# Mutating a minibinder against a DUF6455 family protein

The starting design is a 94-residue helical minibinder that rests mainly its third helix against a DUF6455 family protein from Tateyamaria sp. All structures and outcomes here are computed, not measured.

Target: MTTNRLKLFAGIVDQMAHTRGVDLEQAALRGDISTDDISDLVLRCAECTQTQTCQNWLVDQVGTVSDTPRYCRNAHAFRALALASARDT

Starting binder: DLKEEKKFFKEMIKEVKKEIKKFEKRFKKGGGFSEEKRRILKKYKKALERFEEKKRKLLEKIKNASSEKLIVPAVIIMFLIEKLLKKLKKLAKN

In silico complex, binder last:
Amino acid sequence: MTTNRLKLFAGIVDQMAHTRGVDLEQAALRGDISTDDISDLVLRCAECTQTQTCQNWLVDQVGTVSDTPRYCRNAHAFRALALASARDT
Amino acid sequence: DLKEEKKFFKEMIKEVKKEIKKFEKRFKKGGGFSEEKRRILKKYKKALERFEEKKRKLLEKIKNASSEKLIVPAVIIMFLIEKLLKKLKKLAKN
Repeated sequence: MTTNRLKLFAGIVDQMAHTRGVDLEQAALRGDISTDDISDLVLRCAECTQTQTCQNWLVDQVGTVSDTPRYCRNAHAFRALALASARDT
Repeated sequence: DLKEEKKFFKEMIKEVKKEIKKFEKRFKKGGGFSEEKRRILKKYKKALERFEEKKRKLLEKIKNASSEKLIVPAVIIMFLIEKLLKKLKKLAKN
């Protein structure tokens, strides 16, 4: 996997976290998520076959949403992260 | 393949160090920031130092291993540092 692809998927994970009301760097600083956990999110995202659909969905979002799209392989992880973030902010 | 990933990681470390030095120089000079802004910038600077230490440890492990899984956390740390630097730039302008 190339560096540019890793940056692409890291950006998607970051945008999805924002739709769930989570600022990834602040969550990492608080200890809500480790850098290893974020790496796992990115690797799962890189295995996703719905990348274009996901990016189109992200472009349309305004504000926060209660859940990720159904096809998101990180849906469980983002739910857990959103709960942790709400508790600590 | 592995050689290119190690080269990329080294390039990213070099770039992040340059950006951190630029921000430390501007942060030290203060530039008329409010006390609240100065406290926030100090917290972000401390956070960048913690991420830099994690990066240094991970780079050492990558020198001794050939796993793509070890390189991915390094890219993520670089990504997080870049996001913090962008936020620092915005805060310093205001």

The binder's Val72, Val75, Ile76, Ile77, Phe79 and Leu80 cover a largely nonpolar stretch of the target that includes Leu6, Ala10, Leu24, Ile38 and Val42. Further along the binder, Lys83 and Lys87 reach the target's acidic Asp14, Asp23 and Glu25, while Ala47 and Phe51 in helix 2 meet target Leu29.

Each trial mutates the reference, the best design so far, and its mutations carry forward only if it becomes the new reference.

## Trial 1

What does F8K/A47M/F51N/F79Y do?

It is predicted to weaken binding. The binder's Ala47 and Phe51 lie against target Leu29, Phe79 covers target Ala10, Gly11 and Asp14, and Phe8 grazes the target. The variant cannot be placed reliably, so no single mutation can be blamed.

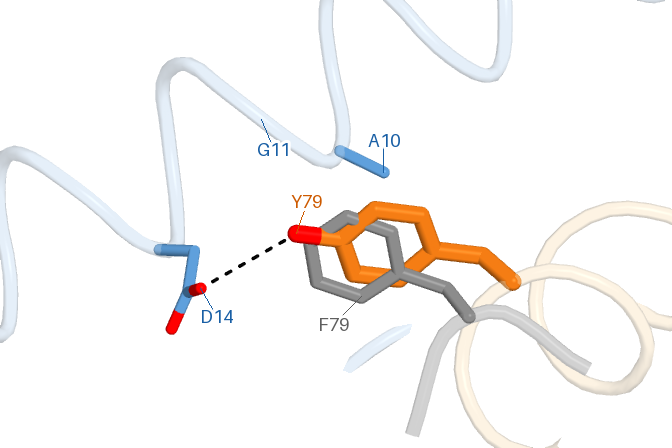
F79Y near target Ala10, Gly11 and Asp14, with the old side chain gray, the new one orange and target residues blue. Throughout, dashed lines are the polar contacts of just the one model drawn; only those that persist from model to model count as bonds in the text.

## Trial 2

How does I77Y/L80M/K87M fare?

Weaker binding is predicted, with no dependable pose. Methionine cannot form Lys87's salt bridges to target Asp23 and Glu25. The side chains meeting target Thr35 (Ile77) and Leu24, Glu25 and Ile38 (Leu80) also change shape.

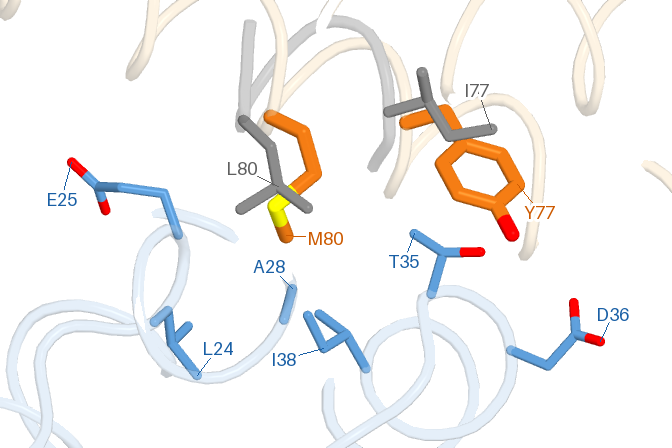
L80M and I77Y, overlaid on the earlier pose, near target Leu24, Thr35 and Ile38.

## Trial 3

What follows from E5D/F51L/F79Y/L80I?

Predicted binding weakens, and the placement becomes uncertain. The binder's Glu5 only brushes target Met1, whereas Phe51, Phe79 and Leu80 all lie in the interface. Isoleucine branches closer to the backbone than leucine and may fit differently against target Leu24 and Ile38.

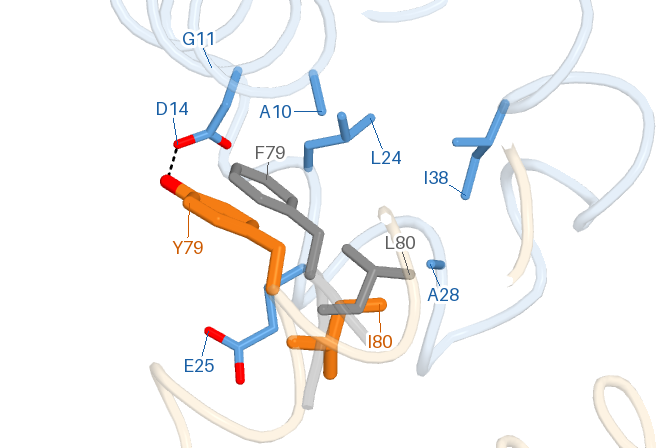
F79Y and L80I near target Ala10, Asp14, Leu24 and Ile38.

## Trial 4

What is the effect of K83Y/L84M?

The pair is predicted to weaken binding and yields no reliable pose. Both binder positions touch target Glu25 in the reference. Neutral tyrosine cannot keep Lys83's salt bridge to target Asp14, a plausible cost.

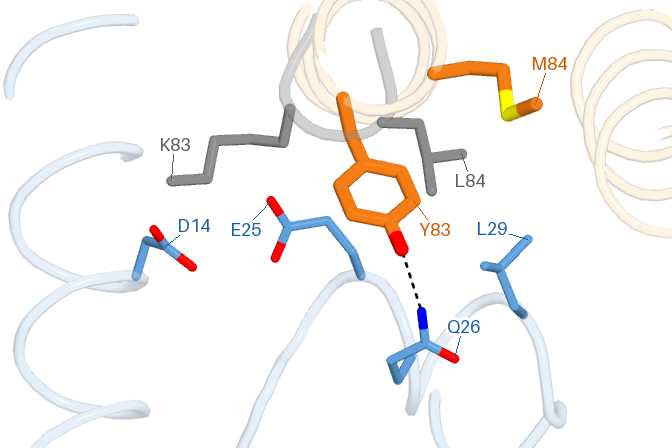
K83Y and L84M near target Asp14 and Glu25.

## Trial 5

How does I77A/L84E/K87R compare?

Binding is expected to weaken, and the pose is unresolved. Arginine preserves the binder's charge at 87, but alanine offers target Thr35 less surface, and Glu84 could repel target Glu25.

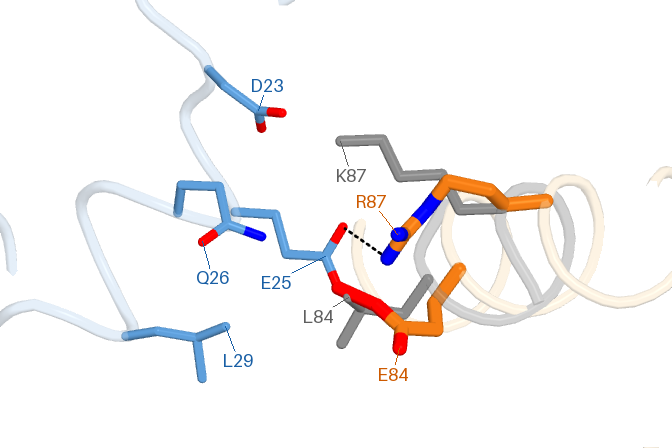
K87R and L84E near target Asp23 and Glu25.

## Trial 6

What happens with F51R/E68A/L80Y/K87T?

The model predicts weaker binding and settles on no pose. The binder's Glu68 has no steady contact to lose. However, threonine gives up Lys87's salt bridges, and polar groups enter positions facing target Leu29 (51) and Leu24 and Ile38 (80).

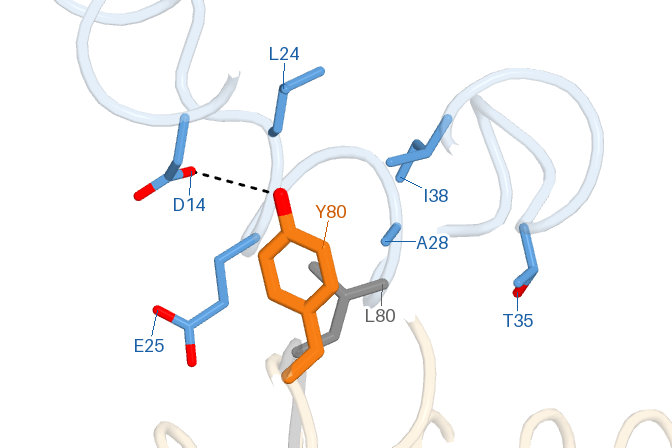
L80Y near target Leu24, Glu25 and Ile38.

## Trial 7

What does F51D/E68Q/V72A/F79V change?

It weakens predicted binding, leaving the placement in doubt. Shrinking the binder's Val72 and Phe79 may leave gaps over target Leu6, Leu43 and Ala10, while aspartate at 51 seems a poor partner for target Leu29.

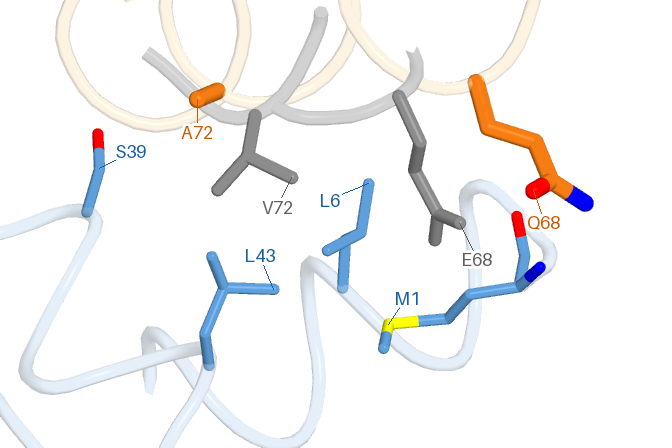
V72A and E68Q, overlaid on the earlier pose, near target Met1, Leu6, Ser39 and Leu43.

## Trial 8

How does A47M/K87Y perform?

Weaker binding is predicted, without a trustworthy pose. Methionine adds bulk where the binder's Ala47 meets target Leu29, and tyrosine removes the charge paired with target Asp23 and Glu25. Either could matter.

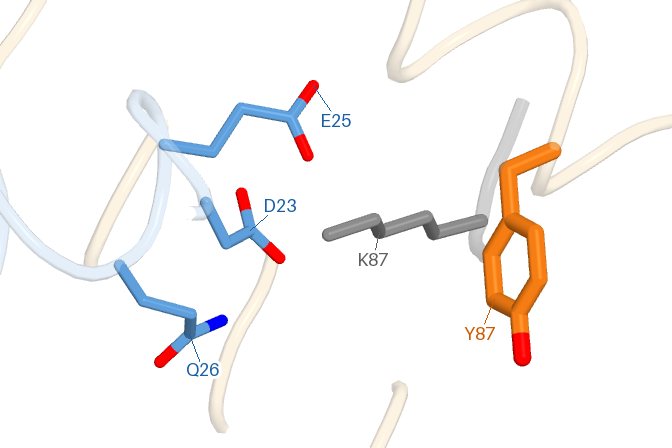
K87Y near target Asp23, Glu25 and Gln26.

## Trial 9

What comes of E68A/P73I/I77L/L84N?

The set is predicted to weaken binding. In the reference, the binder's Pro73 skims target Asp36 and Ser39, Ile77 meets Thr35, and Leu84 meets Glu25. With no credible pose for the variant, the cause stays unclear.

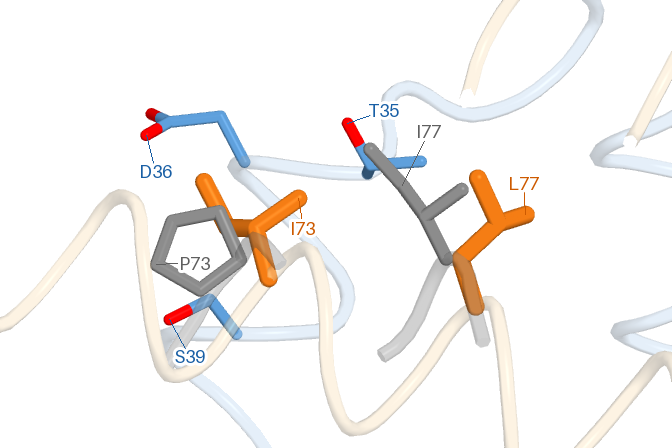
P73I and I77L near target Thr35, Asp36 and Ser39.

## Trial 10

What does I20L/I76T/K87A do?

Predicted binding weakens, and no clear pose emerges. The binder's Ile20 has no steady contact, but Ile76 nestles against target Ile38, Ser39 and Val42, where threonine's hydroxyl may be unwelcome. Alanine also removes Lys87's charge.

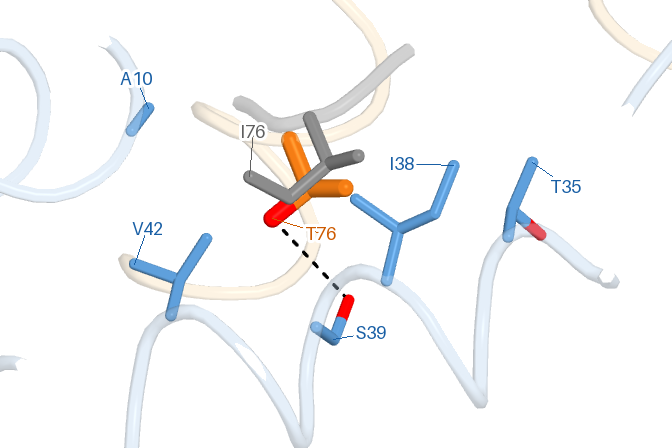
I76T near target Ile38, Ser39 and Val42.

## Trial 11

How does F8M/E68P/I76V fare?

It is predicted to strengthen binding and becomes the reference. The binder's Val76, smaller but still nonpolar, keeps target Ile38 and Ser39 while losing Val42, and Val75 gains target Lys7. Met8 only grazes the target and Pro68 has no steady contact, so the contacts do not clearly explain the gain.

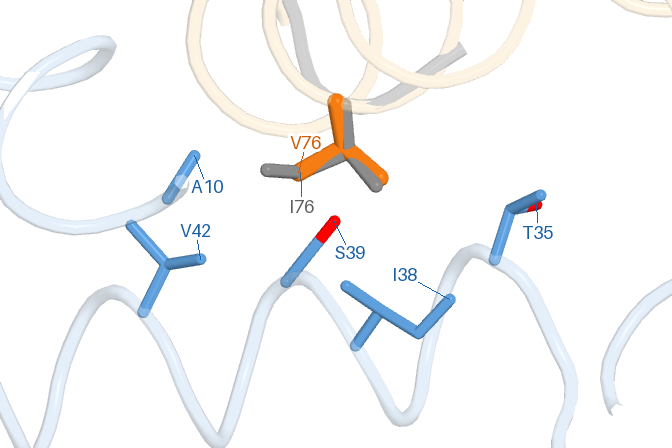
I76V near target Ile38, Ser39 and Val42.

## Trial 12

What follows from P73T/V76N/F79L?

Binding is expected to weaken, with the pose uncertain. Asparagine puts a polar group at the position facing target Ile38, as threonine did earlier. Leucine also removes the flat ring covering target Ala10 and Gly11, while Pro73 has little contact to lose.

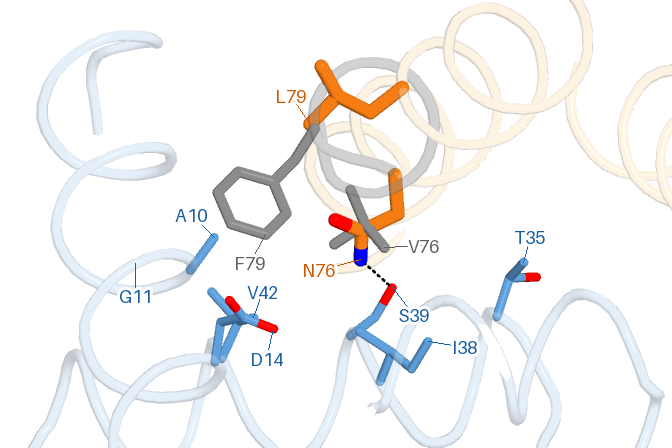
V76N and F79L near target Ala10, Gly11, Ile38 and Ser39.

## Trial 13

What is the effect of Y44T/R50F/L80K?

The prediction is weaker binding and no dependable placement. Phenylalanine cannot make Arg50's hydrogen bond to the backbone of target Leu29, and Tyr44 only brushes target Gln26. Lysine at 80 might complement target Glu25, but nearby Leu24 and Ile38 could disfavor a charge.

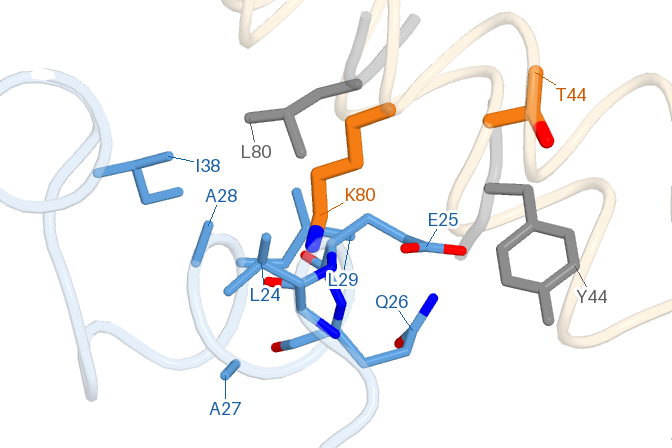
L80K and Y44T, overlaid on the earlier pose, near target Leu24, Glu25, Gln26 and Ile38.

## Trial 14

How does F79Y/L80F compare?

The pair is predicted to strengthen binding greatly and becomes the reference. The binder's Tyr79 still covers target Ala10, Gly11 and Asp14, and adds a hydrogen bond to Asp14. Phe80 reaches target Leu24 and Ile38 as well as Glu25, the only one Leu80 still touched. Neighboring contacts shift, with Pro73 gaining target Ser39 and Val76 losing it.

Both changes look complementary to the target, though neither is isolated. F79Y also appeared in trials 1 and 3, so its value may depend on the accompanying mutations.

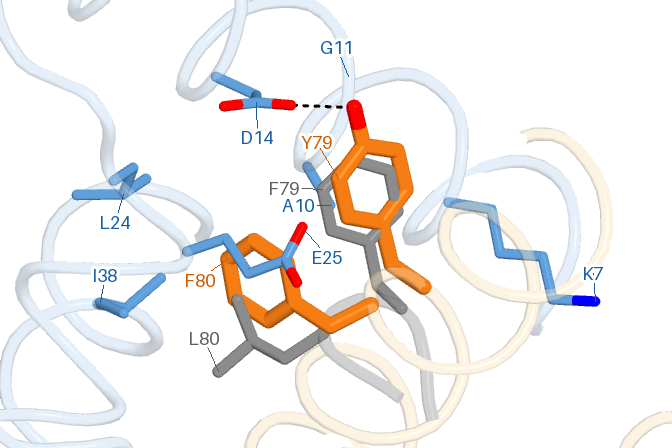
F79Y and L80F near target Ala10, Gly11, Asp14, Leu24, Glu25 and Ile38.

## Trial 15

What happens with E15D/F33K?

Predicted binding is essentially unchanged, and the reference stays. Neither binder position steadily contacts the target before or after, which probably explains the tolerance.

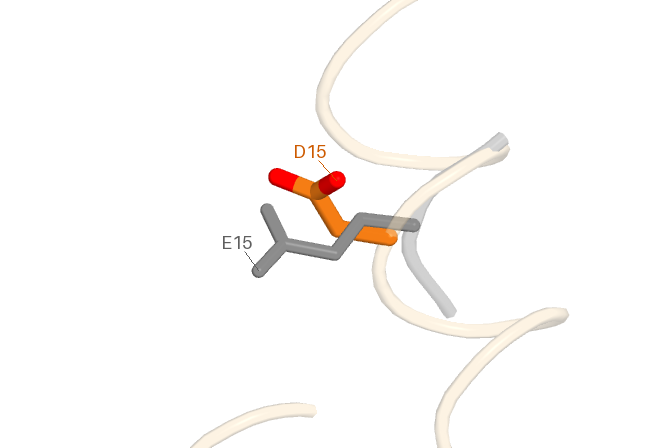
E15D, with no target residue close enough to draw.

## Trial 16

What does R50H/I71V/P73K/F80W change?

It is predicted to weaken binding sharply, despite added contacts. The binder's Lys73 forms a salt bridge with target Asp36, Trp80 adds target Asp14, and His50 keeps target Leu29. However, Phe51 loses target Glu25 and Leu29, and Val71 loses Ile71's faint contact. The larger tryptophan may push helix 2 away, but the cause is not isolated.

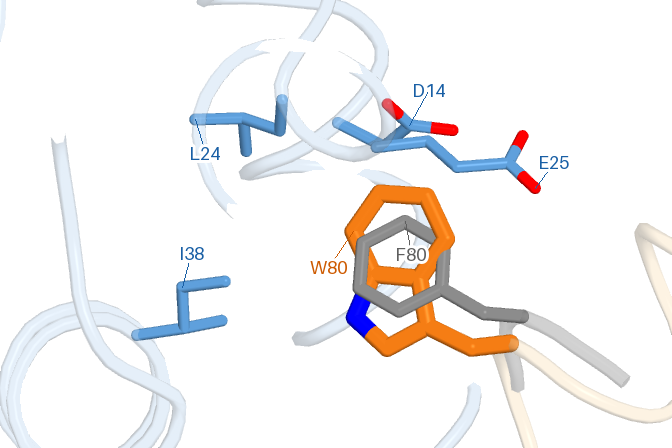
F80W near target Asp14, Leu24, Glu25 and Ile38.

## Trial 17

How does G30N/A47Y/K54L/I71V perform?

Stronger binding is predicted, making this the reference. The binder's Asn30, Tyr47 and Leu54 make no steady contact, Val71 just grazes target Leu6, and Lys54's hydrogen bond to the backbone of target Ala28 disappears.

The gain appears indirect. As Arg50 and Phe51 give up contacts, helix 1 engages: Lys6 forms a salt bridge with target Asp36, and Ile13 settles against target Glu25 and Leu29.

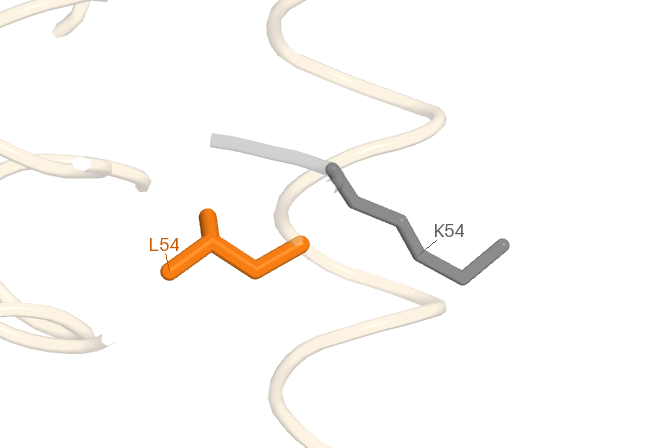
K54L, with the old binder overlaid on the new pose and no target residue close enough to draw.

## Trial 18

What comes of D1S/K6L?

Predicted binding weakens substantially. Binder position 1 has no steady contact either way, but Leu6 loses the salt bridge to target Asp36. The binder's Ile13 and Lys14 also leave target Leu29, and new contacts from Glu5 and Tyr47 do not compensate. Lys6 may therefore hold helix 1 in place, although D1S could contribute.

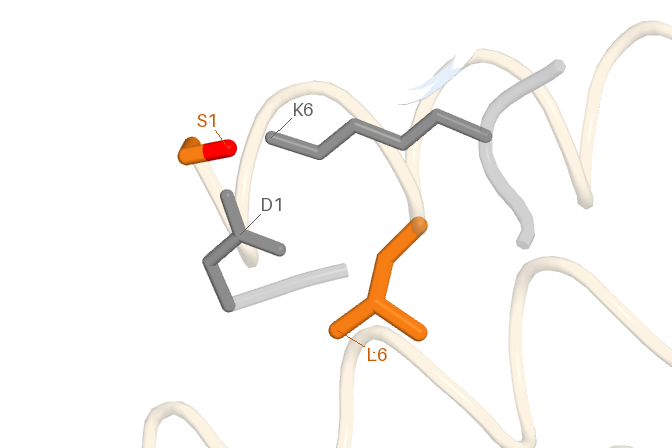
K6L and D1S, with the old binder overlaid on the new pose and no target residue close enough to draw.

## The final design

The best design comes from trial 17 and carries F8M/G30N/A47Y/K54L/E68P/I71V/I76V/F79Y/L80F. It is predicted to bind far more strongly than the start, with a confidently modelled interface.

Final binder: DLKEEKKMFKEMIKEVKKEIKKFEKRFKKNGGFSEEKRRILKKYKKYLERFEELKRKLLEKIKNASSPKLVVPAVVIMYFIEKLLKKLKKLAKN

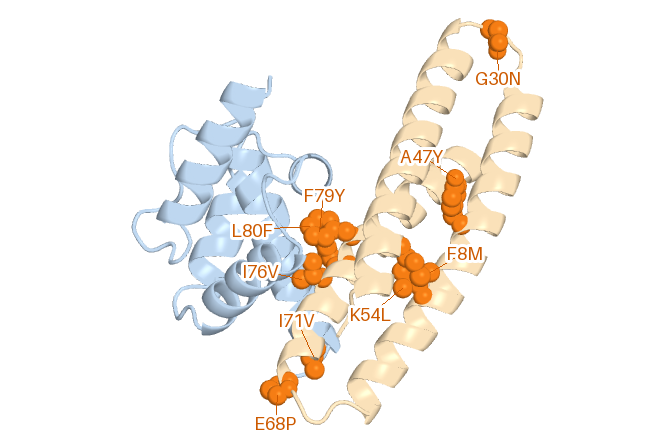
The final complex, with the target pale blue, the binder pale orange and side chains that differ from the start as orange spheres.

## What this target wants

The predictions favor a nonpolar face on binder helix 3: Val72 and Val75 around target Leu6, Val76 against Ile38, and Ile77 against Thr35. Beside them, they favor aromatic rings, with Tyr79 covering target Ala10 and Gly11 and hydrogen-bonding to Asp14, and Phe80 against Leu24, Glu25 and Ile38.

Complementary charges border this face. The binder's Lys83 pairs with target Asp14 and Glu25, and Glu82 with Lys7. Helix 1 adds Lys6 opposite target Asp36, Lys17 opposite Asp23, and Ile13 and the nonpolar stems of Lys10 and Lys14 against Leu29.

The predictions argue against polar residues at binder position 76, smaller ones at 72 or 79, tryptophan, tyrosine or lysine at 80, and loss of charge at 6 or 83. Every variant replacing Phe51 or Lys87 also fared worse, although neither is among the final design's main contacts. All these cautions come from combined mutations, so each remains an inference.